Nanobody mutations against ribosome-binding factor A

The target was ribosome-binding factor A from a Gammaproteobacteria bacterium: MSREYPRKLRVAAELQRVANELLAHDINDPRLAGVRISAVELSGDLSIARLYFNTLDPDDDPEPIETAFERASGFFRSRLGRAVQLRRVPELSFIQDLGPRRGFELTHLIDELVEDEQSAEDEDRAEEQ

The starting nanobody, numbered sequentially along its chain, was: QVQLVESGGGSVQAGGSLRLSCAASGRTSSIAYVAWFRQAPGKERENVAVIRWFSGTTYYAESVKGRFTISRDNAKNTVYLQMNSLKPEDTAVYYCAALTSTGADIRIASSYRYWGQGTQVTVSS

The two are predicted to dock like this:
Amino acid sequence: MSREYPRKLRVAAELQRVANELLAHDINDPRLAGVRISAVELSGDLSIARLYFNTLDPDDDPEPIETAFERASGFFRSRLGRAVQLRRVPELSFIQDLGPRRGFELTHLIDELVEDEQSAEDEDRAEEQ
Amino acid sequence: QVQLVESGGGSVQAGGSLRLSCAASGRTSSIAYVAWFRQAPGKERENVAVIRWFSGTTYYAESVKGRFTISRDNAKNTVYLQMNSLKPEDTAVYYCAALTSTGADIRIASSYRYWGQGTQVTVSS
């Protein structure tokens, strides 16, 4: 964990940046219009990348968007693999992120958990999903 | 798209232990959280424990903290609830549920899109 931590953060940030460039410029599927990647999480062995997406309307049914991502997954993996120097391109999964609309509710829950533990450090506040 | 099947319920004397299992199948890659809820007769369904699928981070209701442990077997797409030091007030139908988004309130049943059929736990004094 600690030894790979800076690399995972760097790779995750690059994956997010490139994925959003692809969504803005190279993807024509109307189901993905207005969709943005809000965060990327990598597994410990870097075999899986979880891309969290949000939509213009968080009440939209996510299934058409999930289907569009599945159909485009090969394209995303190919382009993301060229953008990062990983030994193997991770498998991608796409998870809806409701955080922008529901941020108050989620932040409040996380604050309660942090208060209960009392030893939480500032660096952990970003882990609220 | 996600199917959940609970097992491991039964009857036990107070102070005893049970282990519940929740097997997930289907589009398990879309799972963000798995939770255990319970419903006692005449009461509303309440959250017991939650596990974040990707990281394994766990959350517990105060009434079960220290007695119950939620965990995941990565190889089997299975979530467990180890219930120790059981009390008669733990008697309920226990449900496994899956949430396929983040940013929703993970302790509220209406956030969860997929549910198992439930398994009865009875704790006698």
């Amino acid at each position: 964990m600690s030894r790979e931590y800076p690399r995972k953060l760097r790779v995750a940030a690059e994956l997010q940046r490139v994925a959003n460039e692809l969504l803005a410029h190279d993807i024509n599927d109307p189901r993905l219009a207005g969709v943005r990647i809000s965060a990327v999480e990598l597994s410990g062995d870097l075999s899986i990348a979880r891309l969290y997406f949000n939509t213009l309307d968080p009440d939209d049914d996510p299934e058409p968007i999930e289907t569009a991502f599945e159909r485009a997954s090969g394209f995303f993996r190919s382009r993301l693999g060229r953008a990062v120097q990983l030994r193997r391109v991770p498998e991608l999964s796409f998870i809806q992120d409701l955080g922008p609309r529901r941020g108050f509710e989620l932040t409040h829950l996380i604050d309660e958990l942090v208060e209960d533990e009392q030893s939480a450090e500032d660096e952990d506040r970003a882990e609220e999903q | 798209q996600v199917q959940l099947v609970e097992s491991g319920g039964g009857s036990v004397q107070a102070g005893g232990s049970l282990r519940l299992s929740c097997a997930a199948s289907g589009r398990t890659s879309s799972i963000a959280y798995v939770a255990w809820f319970r419903q006692a007769p005449g009461k509303e369904r309440e959250n017991v424990a939650v596990i974040r699928w990707f990281s394994g981070t766990t959350y517990y209701a105060e009434s079960v903290k220290g007695r119950f442990t939620i965990s995941r077997d990565n190889a089997k797409n299975t979530v467990y609830l180890q219930m120790n030091s059981l009390k008669p007030e733990d008697t309920a139908v226990y449900y496994c549920a899956a949430l396929t988004s983040t940013g929703a309130d993970i302790r509220i049943a209406s956030s969860y899109r997929y549910w198992g059929q439930g398994t009865q736990v009875t704790v006698s004094s």

All structures and effects on binding here were computed, and none was tested by experiment.

The first trial, Y59R in CDR2, was predicted to leave binding about the same. Y59 had no steady target contact, and the arginine only grazed target E112. The pose shifted and binder Q1 came to rest against target E63, to no evident benefit. The starting sequence remained the working design.

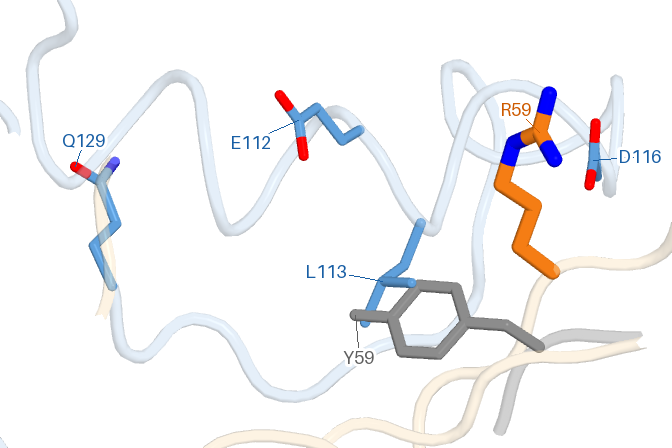
Y59R with target E112, L113, D116 and Q129; in the close-ups, the old side chain is gray, the new one orange and target residues blue. The close-ups each come from a single predicted structure, whose polar contacts are dashed; a bond that most other predictions lack is treated as absent in the text.

Predicted affinity after G103T in CDR3 was greatly reduced. The glycine lay lightly against target D97, L98, G99, R102 and L106, whereas the threonine variant had no reliable pose. The loop may need glycine's small size or backbone freedom here.

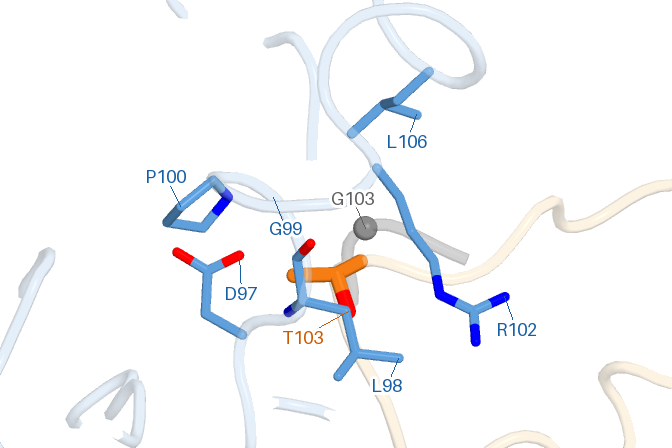
G103T laid onto the earlier pose, with target D97, L98, G99, P100, R102 and L106.

With S30T in CDR1, the modeled association seemed to hold. Serine brushed target I95, and threonine also brushed R50, E66 and F94 in a shifted pose, with binder Q1 again packing against target E63. Such glancing contacts apparently added little, and S30 stayed.

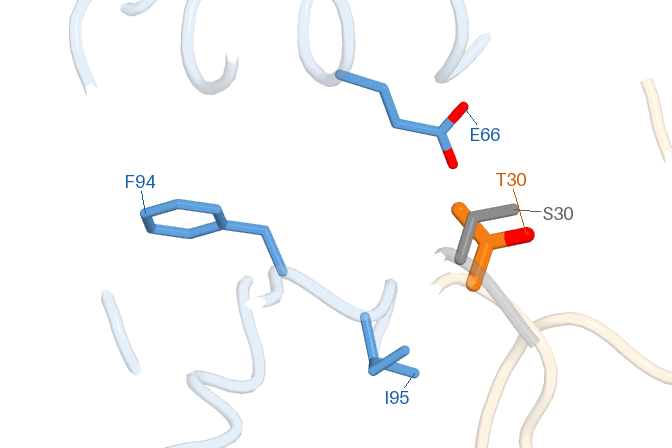
S30T with target E66, F94 and I95.

The S101Y variant, in CDR3, was predicted to bind more weakly. Serine sat against target Q96 and L98, but with tyrosine the complex could not be placed with confidence. The ring may have been too large for a spot so close to the target strand.

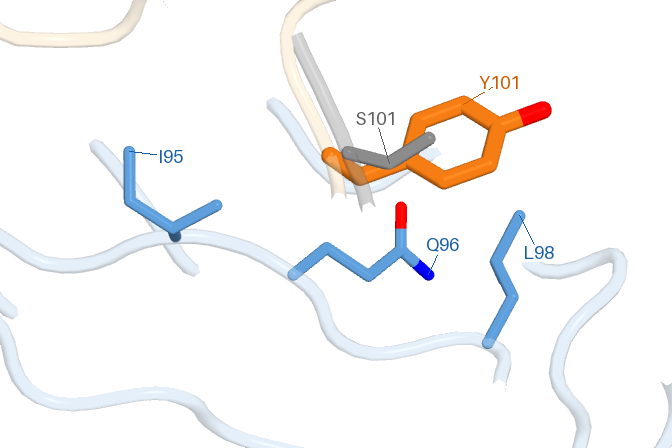
S101Y laid onto the earlier pose, with target I95, Q96 and L98.

F54R in CDR2 made the binder stick far less tightly in the prediction. Phenylalanine lay across target E41, L42, S43, I48 and R50, and arginine gave no dependable pose. Although E41 offered an opposite charge, the mutation gave up a flat nonpolar ring and risked repulsion from R50.

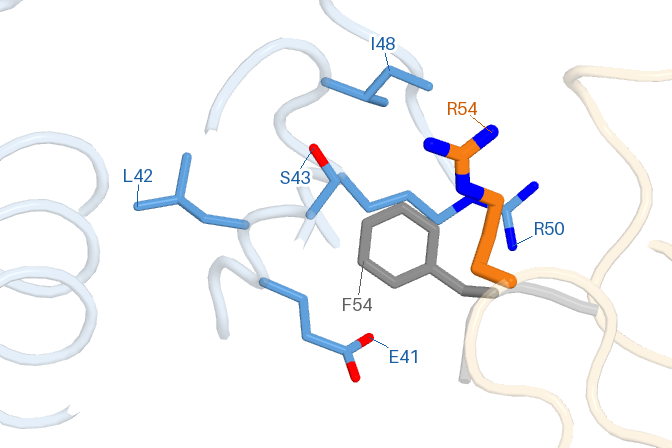
F54R laid onto the earlier pose, with target E41, L42, S43, I48 and R50.

After R107P in CDR3, the binder showed a large predicted loss in affinity. R107 had no steady target contact, so contacts did not explain why the variant lacked a convincing pose. Proline restricts the backbone and may have distorted the loop.

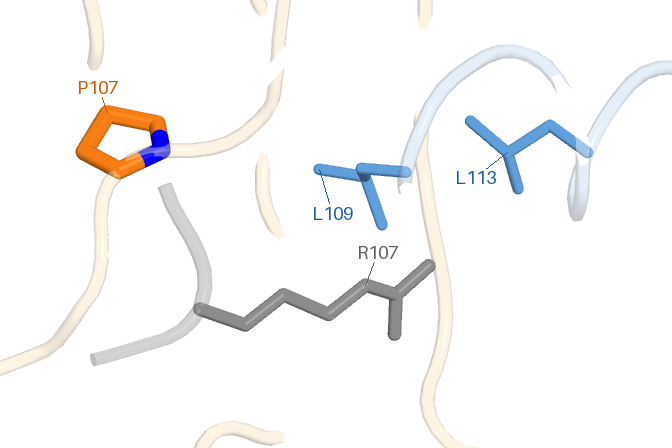
R107P laid onto the earlier pose, with target L109 and L113.

G103I was expected to make the nanobody bind much worse. Glycine's light contacts around target D97 to G99 gave way to an uncertain pose. Isoleucine fared like threonine, suggesting that a branched side chain did not fit, whether polar or not.

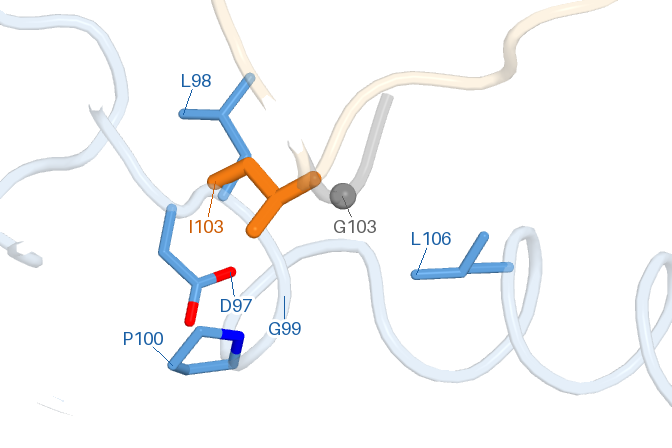
G103I laid onto the earlier pose, with target D97, L98, G99, P100 and L106.

Computed affinity after A104F in CDR3 was reduced. Alanine just reached target L98 and L106. Those leucines might have suited a larger nonpolar partner, but phenylalanine yielded no trustworthy pose, perhaps for lack of room.

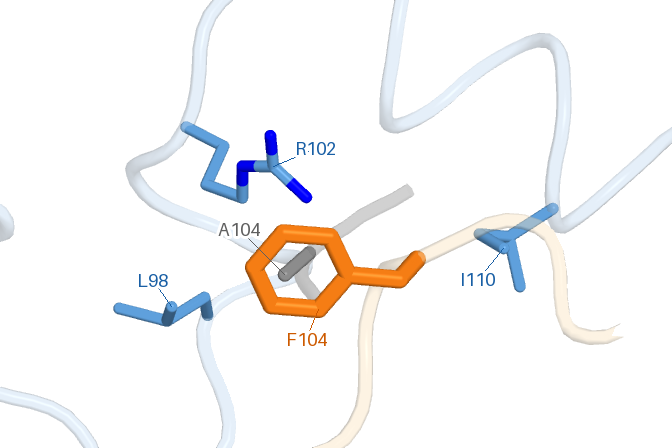
A104F with target L98, R102 and I110.

With F54Y, the predicted association deteriorated. Tyrosine added only a hydroxyl to the ring that covered the target patch around L42 and I48, yet the pose became unreliable. The patch may not accommodate extra length or polarity.

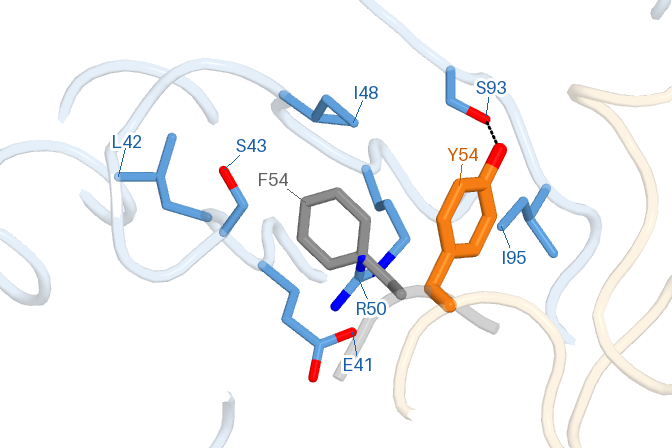
F54Y with target E41, L42, S43, I48, R50, S93 and I95.

The S101D variant was modeled as binding far more weakly. Serine's packing against target Q96 and L98 was replaced by no well-defined pose. Together with S101Y, this suggested a need for a small, neutral residue, with a charge near target L98 and the acidic D97 especially unwelcome.

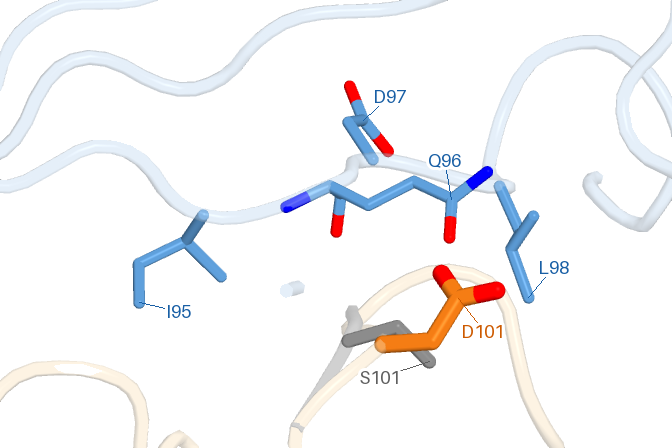
S101D laid onto the earlier pose, with target I95, Q96, D97 and L98.

T102V in CDR3 made the binder stick more tightly in the prediction. Threonine packed against target Y52, hydrogen-bonded to D97 and paired backbone to backbone with Q96 and L98. In a shifted pose, valine kept the Y52 contact and the backbone pairing, and packed against D97 instead of bonding to it. A nonpolar group of similar shape apparently suited this site better than the hydroxyl. This variant became the working design.

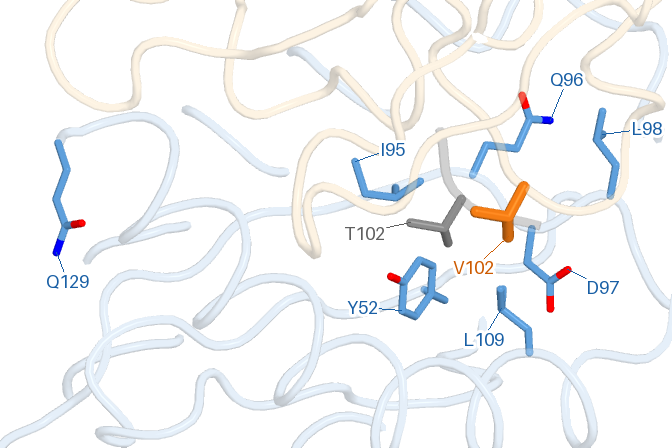
T102V with target Y52, I95, Q96, D97, L98, L109 and Q129.

After F54N, the binder showed a predicted loss in affinity relative to the new working design. Asparagine hydrogen-bonded to target E41 and R50, but of the ring's packing only that against R50 remained. Binder I31 also lost its backbone hydrogen bond to target R50. As with arginine and tyrosine, a more polar residue seemed a poor substitute for phenylalanine.

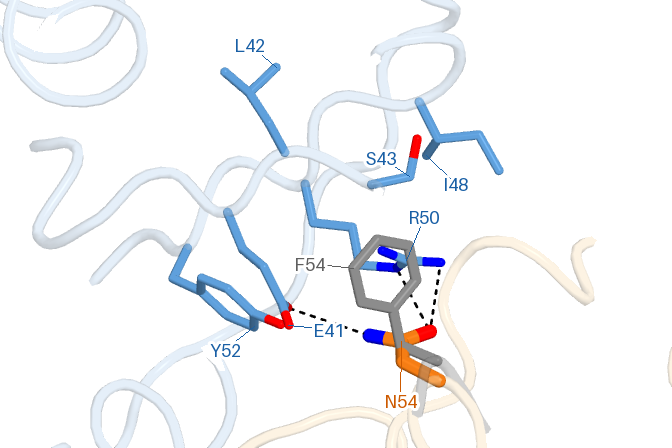
F54N with target E41, L42, S43, I48, R50 and Y52.

R27S in CDR1 was expected to make the nanobody bind worse. Arginine formed salt bridges with target E66 and E70 and a hydrogen bond with T67, while serine scarcely reached E70. Binder R113 also came off target P62. This acidic helix face appeared to need a long, positively charged partner.

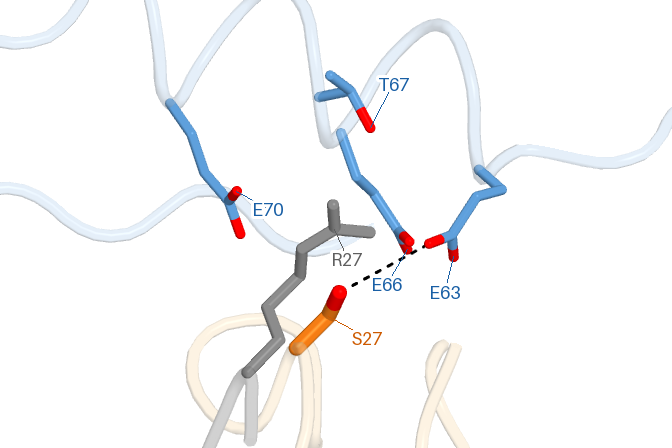
R27S with target E63, E66, T67 and E70.

Predicted affinity after R113Y in CDR3 fell sharply. Arginine made salt bridges with target D61 and E63 and lay against P62, whereas tyrosine left the pose unresolved. Losing a positive charge beside the same acidic stretch was a likely cause.

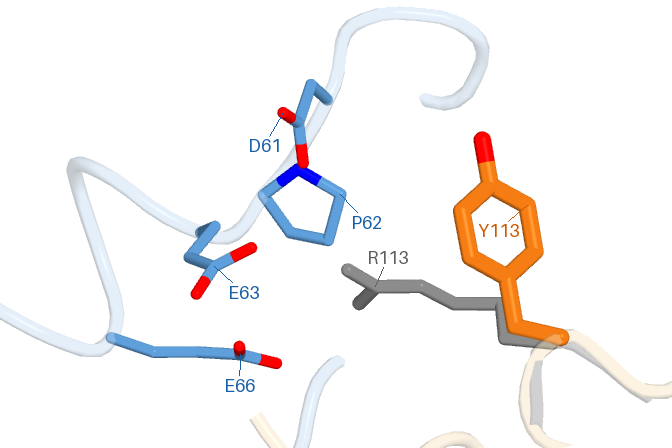
R113Y laid onto the earlier pose, with target D61, P62, E63 and E66.

With S29W in CDR1, the modeled association improved. Serine only skimmed target R50, S93 and I95. Tryptophan packed against E66, E70, S93 and F94, bridging helix and strand, and gained a backbone hydrogen bond to S93. The pose shifted, and binder R113 lost its contacts with target D61 and P62, but the broad new packing presumably outweighed that. S29W joined T102V in the working design.

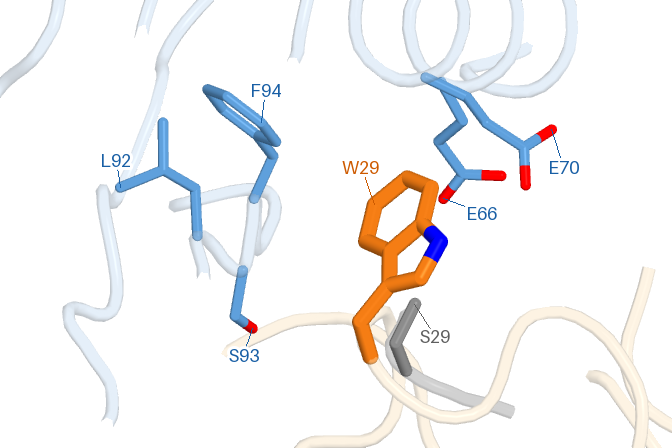
S29W with target E66, E70, L92, S93 and F94.

The R52N variant, in CDR2, was predicted to bind far more strongly. Arginine had salt bridges with target E41 and D111 and a hydrogen bond with Y52, but it also sat close to the positively charged target R50. Asparagine made only faint contact with R50, and the pose shifted. Relieving the repulsion, or letting the binder settle differently, may have been worth more than the lost bonds. R52N was carried forward.

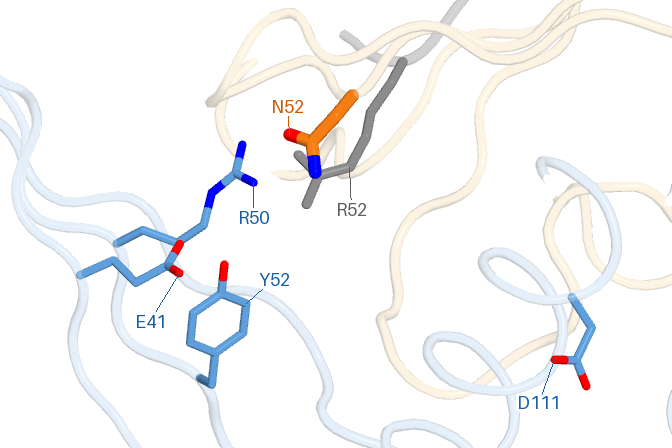
R52N with target E41, R50, Y52 and D111.

G103S made the binder stick far less tightly in the prediction. Glycine now lay lightly against target L98, R101 and R102, and serine gave no credible pose. Even a small, unbranched side chain was costly, which pointed to a need for glycine itself.

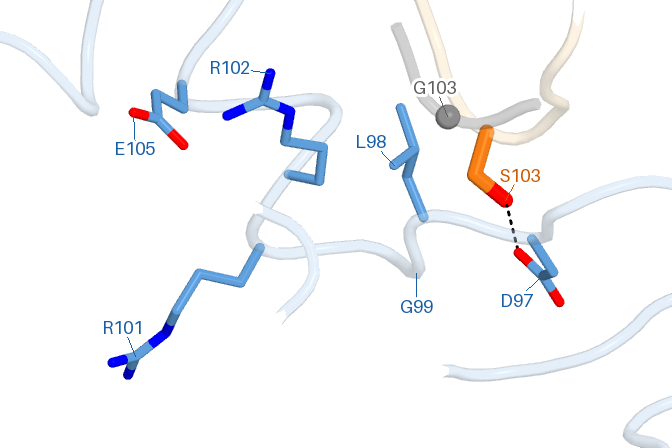
G103S laid onto the earlier pose, with target D97, L98, G99, R101, R102 and E105.

After W29S, which restored the original serine, the binder showed a large predicted loss in affinity. The pose shifted and the backbone hydrogen bond to target S93 survived, but tryptophan's packing against E66, E70, S93 and F94 and its hydrogen bond to E70 were gone. This suggested that the side chain supplied the benefit, and W29 stayed.

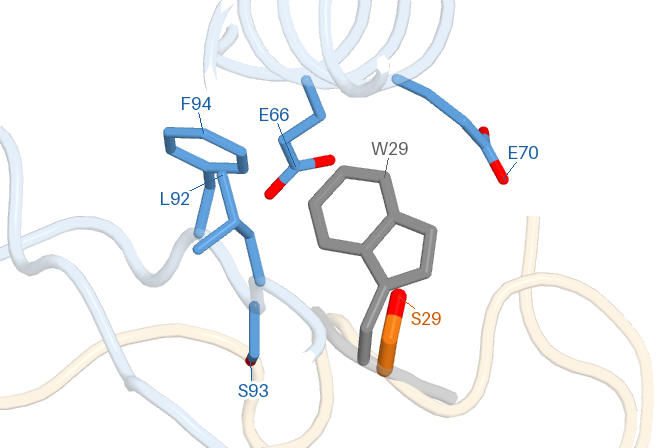
W29S with target E66, E70, L92, S93 and F94.

The best design combined S29W, R52N and T102V. It had a confidently modeled interface and was predicted to bind far better than the start: QVQLVESGGGSVQAGGSLRLSCAASGRTWSIAYVAWFRQAPGKERENVAVINWFSGTTYYAESVKGRFTISRDNAKNTVYLQMNSLKPEDTAVYYCAALTSVGADIRIASSYRYWGQGTQVTVSS

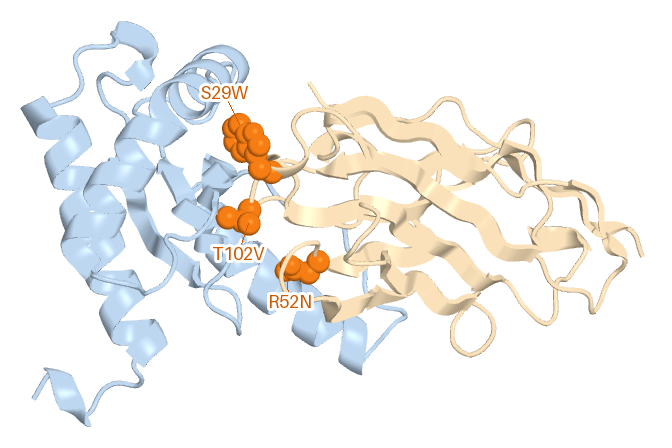
The final complex, with the target pale blue, the binder pale orange and side chains that differ from the start as orange spheres.

The predictions favored long, positive side chains at binder positions 27 and 113, facing the target's acidic E63, E66 and E70, and a large aromatic at 29, spanning that helix and the strand at S93 and F94. On the target's sheet, they favored phenylalanine at binder position 54 over L42 and I48, a backbone hydrogen bond from binder I31 to target R50, and neutral asparagine at binder position 52. Along target Q96 to L98, they favored compact CDR3 residues: serine at 101, valine at 102 with its backbone paired to the target's, glycine at 103 and alanine at 104.

The predictions disfavored positive charge near target R50, polar replacements for binder F54, bulk or negative charge at binder position 101, any side chain tried at 103, a large ring at 104 and proline at 107. Added glancing contacts at binder positions 30 and 59 made little predicted difference.